# Swapping residues in an antibody Fv against a DUF2383 protein

Target, a DUF2383 domain-containing protein from Eubacteriales: MKDNKTDSIRLLRETNAGIQMGVSSLEDIIGSIQNQELRDLMSRAKTEHEKLGNEAHRLLHFYGSDTKEPHPVAKVMSSVKTNVMLAADPNDSTAAGLITDGCNMGIKNLNKYLNEYGNASPLVSALTRRVIRSEEKLCEDVRAYL

Starting heavy and light variable domains: VH: DVQLQESGPSLVKPSQTLSLTCSVTGDSSFVDLLSWIRKFPGNRLEYMGYVDSSGRKYYNPSLKSRISITRDTSKNQYYLDLNSVTTEDTATYYCANDDYDYWGQGTLVTVSA VL: DIVLTQSPATLSVTPGNSVSLSCRASQSVSFILHWYQQKSHESPRLLIKFADDLESGIPSRFSGSGSGTDFTLSINSVETEDFGMYFCQQLASLPYTFGGGTKLEIK

The predicted pose of the binder on its target:
Amino acid sequence: MKDNKTDSIRLLRETNAGIQMGVSSLEDIIGSIQNQELRDLMSRAKTEHEKLGNEAHRLLHFYGSDTKEPHPVAKVMSSVKTNVMLAADPNDSTAAGLITDGCNMGIKNLNKYLNEYGNASPLVSALTRRVIRSEEKLCEDVRAYL
Amino acid sequence: DVQLQESGPSLVKPSQTLSLTCSVTGDSSFVDLLSWIRKFPGNRLEYMGYVDSSGRKYYNPSLKSRISITRDTSKNQYYLDLNSVTTEDTATYYCANDDYDYWGQGTLVTVSA
Amino acid sequence: DIVLTQSPATLSVTPGNSVSLSCRASQSVSFILHWYQQKSHESPRLLIKFADDLESGIPSRFSGSGSGTDFTLSINSVETEDFGMYFCQQLASLPYTFGGGTKLEIK
């Protein structure tokens, strides 16, 4: 038994966690990219993720003011962040591979959460689907550098 | 980019069912939730409802027993059926995507005897 | 349903001048309000998302502000292409609702 607000908050938390992991991963990798076109592509992707993160944060604030559940942030972290941070010394091809793996994991997880939190408001699910589209495009755009 | 286009009859008789199609071309990934909105003479806009990629639907309570919104995923098409129309249903009908940044051109439907 | 009241109904302005359009909600919609422009025989064009977030491709002379129940769309130095109808929409509560519109016309 669950209501719209509960699913919205849960989906938002998972969506925000995915966005923040994506920003962190792009930050960690951009500095090691040698090809300028690839660096520009990843910088644009990072900016897009940051914009989506701002939307997620505003929506969490909106919904959080109406909930009294404890929300330990540590529970929403994923193992993908840890694996990316432990990447040794990526070059352009390795960086493209790491981004591809992260994007595919993010797409899989966000679609799973959309199904699991099916009563979330259209605003929240639309944000999640925009993140999925952003990940799909990034995965496609880096394919040439694999 | 994505393009949305409404199609259907421009004239419908009272008591009949108004049936419209929204066709999606281009990058259909921009359309995971499709909304129908209508604009009455006099510039009043009404949100009619949506269907999303999971088959979930919402209908404005003002229309609830008369409205049906469906999709055909194989054709990238979305459908609006409005039953038992009256002259008060005369409006321009639009479809729009999740983020409301893409709209069809609109189709005027006149309900007249 | 949340009622959105737009004022003024009609606003006459000489190109080059600045204007502000008002949208007031019957109850709080927080920041969850969009602004649209609609010219004759065209579909609505999204200008501002979430009260103040300028949509990509929209000129920077457009801006939005407000939260809760009072919202403003501002146009700095109106251009001839800006004339038309302007609508606000709340997305905080279903059914989503629109304001009655403000007509921006040449003085």

The site on the target is mostly helical. E55, R58, L59 and F62 form one stretch; P122, L123, A126, R129, R130 and R133 form another, preceded by a loop carrying G118, N119 and A120. Numbering runs sequentially along each chain and follows no antibody scheme.

Every structure and binding effect here is a model's plausible estimate, and none is measured. Each candidate is built on the working design, the best so far, and compared with it.

## Candidate 1

The swaps are V to A at heavy position 31 and A to V at light position 92. Neither old residue touches the target steadily. This binder is predicted to bind more avidly than the starting design, and it becomes the working design.

Heavy A31 stays out of contact, while light V92 grazes target F62. Heavy R56 loses its hydrogen bond to the target's G118 backbone, and light L91 stops packing on target L123. Extra nonpolar surface beside F62 may help, but neither swap is tested alone.

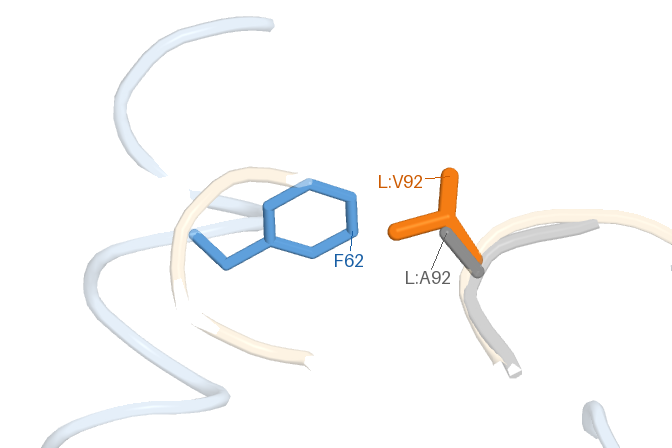
A to V at light position 92 beside F62, with the old side chain gray, the new one orange and target residues blue. Here and below, any dashes link polar atoms that lie close in one sampled model; the description keeps to bonds found in a majority of the models.

## Candidate 2

The light chain takes I to N at position 32 and D to P at position 52. I32 packs on target F62 and L123, and D52 forms a salt bridge with target R58. Predicted affinity is sharply diminished, so the working design stands.

N32 only brushes R58, L59 and F62, and P52 lies against R58 without a charge to offer. Losing both hydrophobic packing and an ion pair probably outweighs gains elsewhere, such as a hydrogen bond from light S30 to target H61.

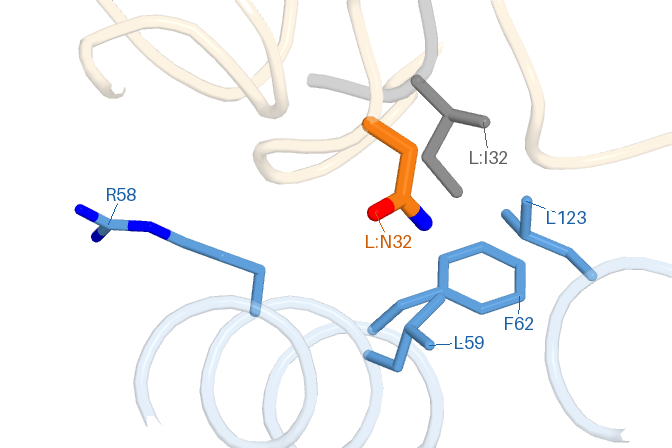
I to N at light position 32, with target R58, L59, F62 and L123.

## Candidate 3

The light chain takes F to Q at position 31, F to R at 50 and Y to M at 96. On the target, F31 packs against R58 and L59, F50 packs against E55 and L123, and Y96 grazes P122. The model places this candidate far below the working design.

It finds no reliable binding arrangement, so new contacts are unknown. Replacing two interface rings with polar side chains is a plausible cause, though no single swap can be blamed.

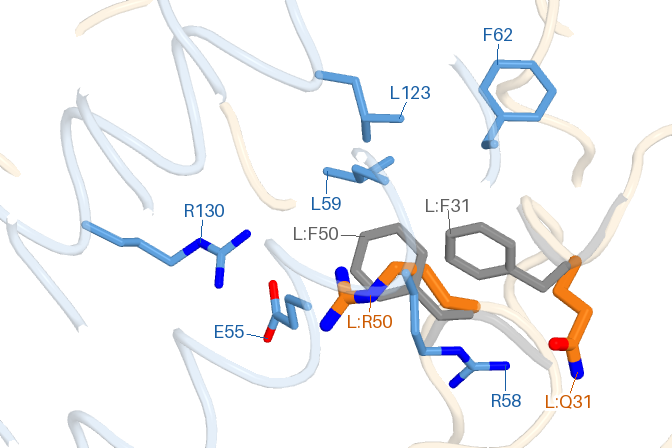
F to R at light position 50 and F to Q at 31, overlaid on the earlier pose near target E55, R58, L59 and L123.

## Candidate 4

The swaps are Y to R at heavy position 50, R to Q at heavy 56 and K to Y at light 49. Y50 packs on target P122, and R56 here hydrogen-bonds to the target's A120 backbone. K49, a framework residue, pairs with target E55 but sits near the like-charged R130. With these swaps, the complex is expected to form far less readily.

No dependable pose emerges. Rings stack well on proline, so losing heavy Y50 may matter, as may either lost polar contact.

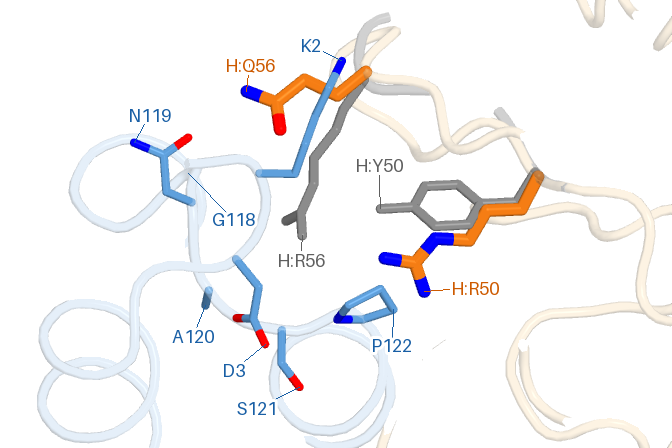
R to Q at heavy position 56 and Y to R at 50, overlaid on the earlier pose near target G118 through P122.

## Candidate 5

The only swap is F to Y at light position 31, in CDR-L1, where the ring rests on target R58 and L59. Introducing it lowers predicted affinity steeply.

The model cannot settle on a complex. Tyrosine adds only a hydroxyl, which suggests that this spot has little room or tolerance for a polar tip.

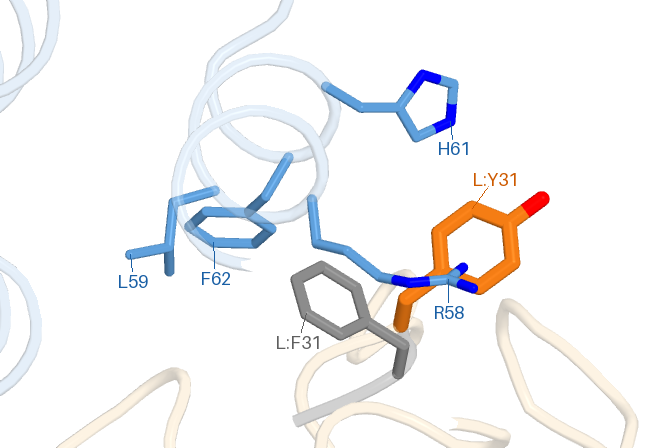
F to Y at light position 31, with target R58, L59, H61 and F62.

## Candidate 6

The same ring on target R58 and L59 is swapped again, F to N at light position 31. This binder should, by prediction, bind less avidly than the working design.

N31 keeps R58 but loses L59, which light F50 now contacts. The drop is milder than with tyrosine, perhaps because a small residue lets its neighbors adjust. Both results suggest that the spot prefers a nonpolar ring of phenylalanine's size.

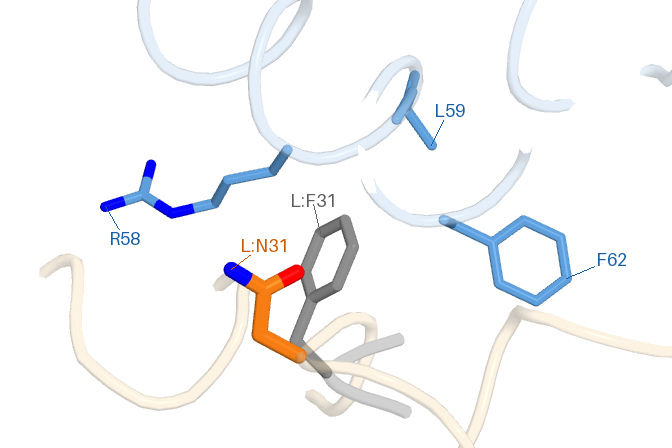
F to N at light position 31, with target R58, L59 and F62.

## Candidate 7

The swaps are S to T at heavy position 53, D to E at heavy 98 and D to T at light 53. Heavy S53 grazes target R129, and D98 grazes A126 and R129. Light D53 pairs with target K51 but lies near the negative E55. Predicted affinity improves, and this becomes the working design.

Heavy T53 makes no steady contact, E98 packs on A126, and light T53 brushes target R58. Heavy R56 again hydrogen-bonds to the target's G118 backbone. Glutamate's longer reach and relief of repulsion near E55 could both contribute, but the credit cannot be divided.

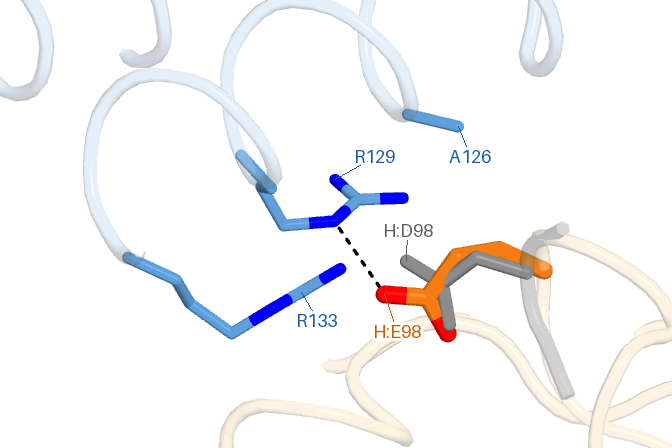
D to E at heavy position 98, with target A126, R129 and R133.

## Candidate 8

The light chain takes T to I at position 53, S to N at 93 and Y to M at 96. T53 lightly touches target R58, S93 has no steady partner, and Y96 grazes target P122. The computed ranking puts this candidate far below the working design.

No trustworthy pose results, and such faint contacts do not explain why. M96 also appears in candidate 3, so Y96 may have a structural role, but that swap is never isolated.

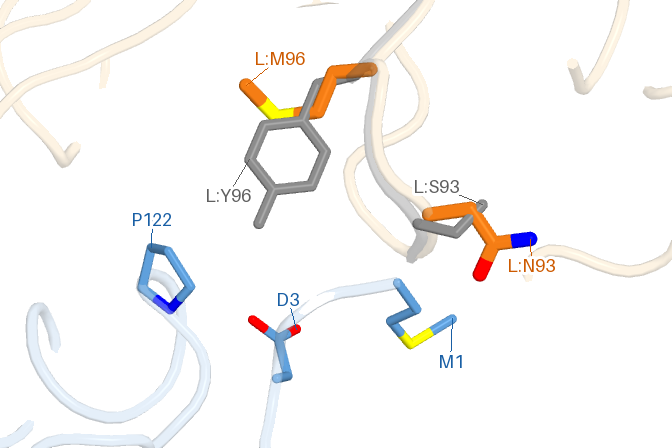
Y to M at light position 96 and S to N at 93, overlaid on the earlier pose near target M1, D3 and P122.

## Candidate 9

The swap is E to K at heavy position 98, the CDR-H3 residue packing on target A126. With it, the complex is predicted to form far less readily.

The binder's placement becomes uncertain. Target R129, R130 and R133 lie close by, so lysine is probably repelled where aspartate and glutamate are both accommodated.

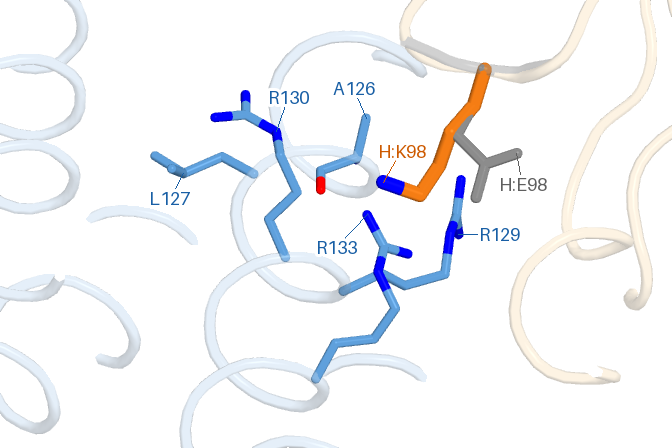
E to K at heavy position 98, overlaid on the earlier pose near target A126, R129, R130 and R133.

## Candidate 10

The swaps are Y to W at heavy position 50, F to R at light 50 and L to E at light 91. Y50 packs on target P122. F50 packs on target E55 and L123, with a backbone hydrogen bond to R58, and L91 grazes L123. Introducing the three greatly lowers modelled affinity.

The model offers no credible complex. Two new charges beside the hydrophobic L123 could be costly, and tryptophan may crowd P122.

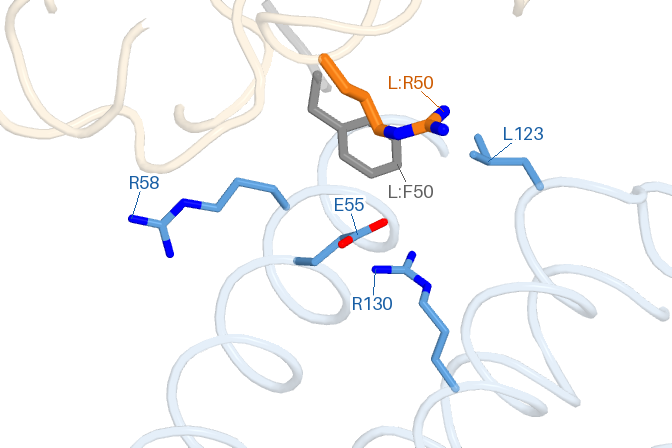
F to R at light position 50, with target E55, R58, L123 and R130.

## Candidate 11

The swap is D to S at heavy position 99, where the aspartate packs on target R130 and forms salt bridges with R130 and R133. The binder is expected to hold the target less avidly than the working design.

S99 barely reaches R130, and heavy R56 loses a hydrogen bond to the target's N119 backbone. The missing negative charge beside the arginines is the likely cause.

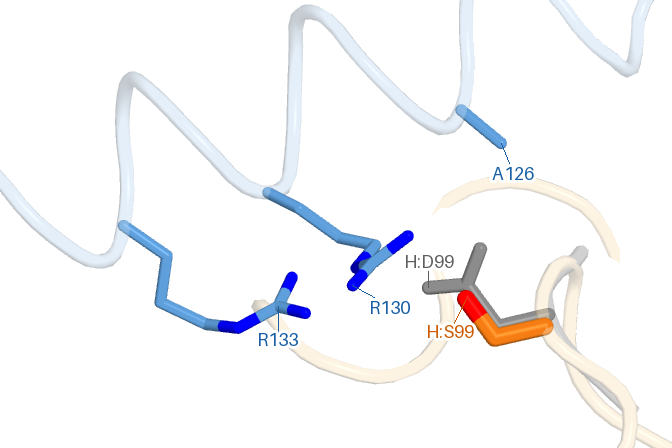
D to S at heavy position 99, with target A126, R130 and R133.

## Candidate 12

The swap is F to H at light position 50, in CDR-L2, which packs on target E55 and L123 and bonds to R58 through its backbone. Computed affinity is diminished relative to the working design.

H50 keeps only the E55 contact. A smaller, more polar ring probably covers L123 poorly, consistent with the drops in both candidates carrying arginine here.

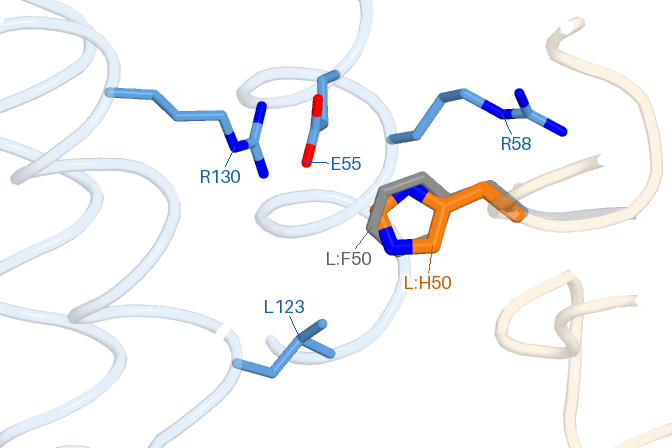
F to H at light position 50, with target E55, R58, L123 and R130.

## Candidate 13

The swap is D to N at heavy position 32, in CDR-H1, which packs on target R129 and forms a salt bridge with it. The prediction places this candidate above the working design, which it replaces.

N32 keeps the packing and gives up the salt bridge, so the contacts do not explain the gain. Possibly a neutral amide costs less to pull away from water.

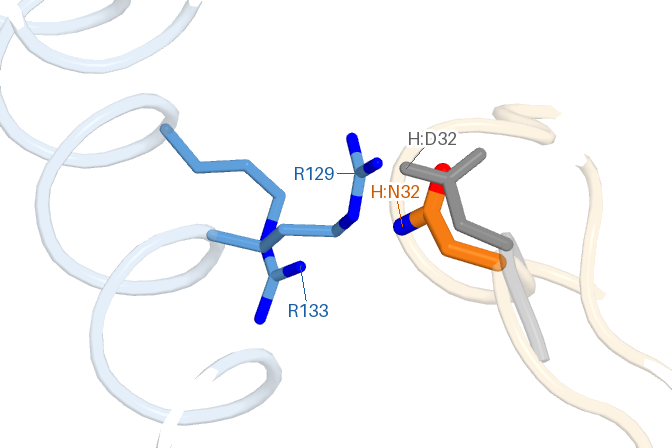
D to N at heavy position 32, with target R129 and R133.

## Candidate 14

The swaps are F to R at heavy position 30, D to R at heavy 99 and D to W at light 52. F30 packs on target R133, D99 pairs with target R130 and R133, and D52 pairs with target R58. With these swaps, the complex is expected to form far less readily, and the working design stands.

No convincing pose remains. Salt bridges are removed on both chains while new arginines face the target's own, so charge mismatch is a likely contributor.

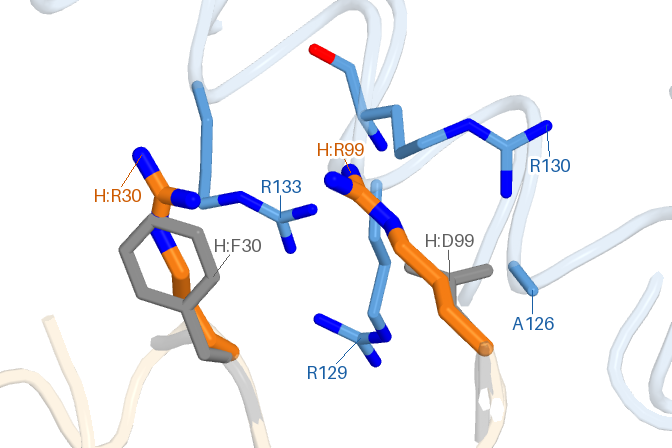
D to R at heavy position 99 and F to R at 30, overlaid on the earlier pose near target R129, R130 and R133.

## The final design

Candidate 13 is the best overall, with a confidently modelled interface and far better predicted binding than the start. It carries heavy A31, N32, T53 and E98, and light T53 and V92, which now packs on target F62.

Final sequences: VH: DVQLQESGPSLVKPSQTLSLTCSVTGDSSFANLLSWIRKFPGNRLEYMGYVDTSGRKYYNPSLKSRISITRDTSKNQYYLDLNSVTTEDTATYYCANEDYDYWGQGTLVTVSA VL: DIVLTQSPATLSVTPGNSVSLSCRASQSVSFILHWYQQKSHESPRLLIKFADTLESGIPSRFSGSGSGTDFTLSINSVETEDFGMYFCQQLVSLPYTFGGGTKLEIK

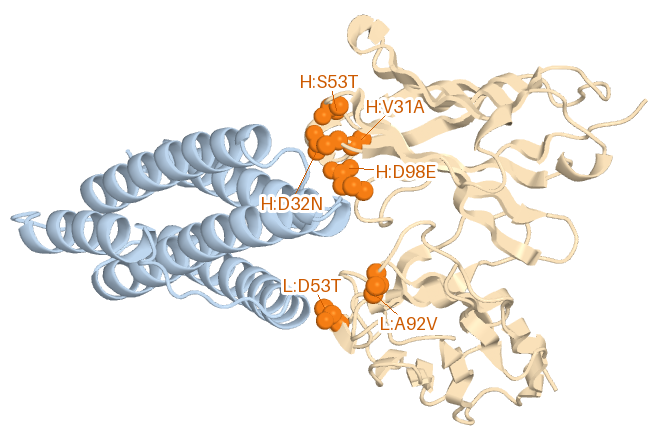
The whole final complex, with the target pale blue, the binder pale orange and side chains that differ from the start as orange spheres.

## What this target wants

The predictions favor a nonpolar light-chain surface: F31 on target R58 and L59, F50 on E55 and L123, and probably I32 on F62 and L123. Even a hydroxyl at light 31 is strongly disfavored. Light D52 pairing with target R58, and heavy F30 and Y50 resting on target R133 and P122, look worth keeping, though they change only alongside other swaps.

Facing the target's R129, R130 and R133, the predictions favor acids at heavy 98 and 99 and a neutral amide at heavy 32, so not every available salt bridge helps. They argue against adding positive charge near those arginines, and against polar replacements for the rings covering target L59 and L123.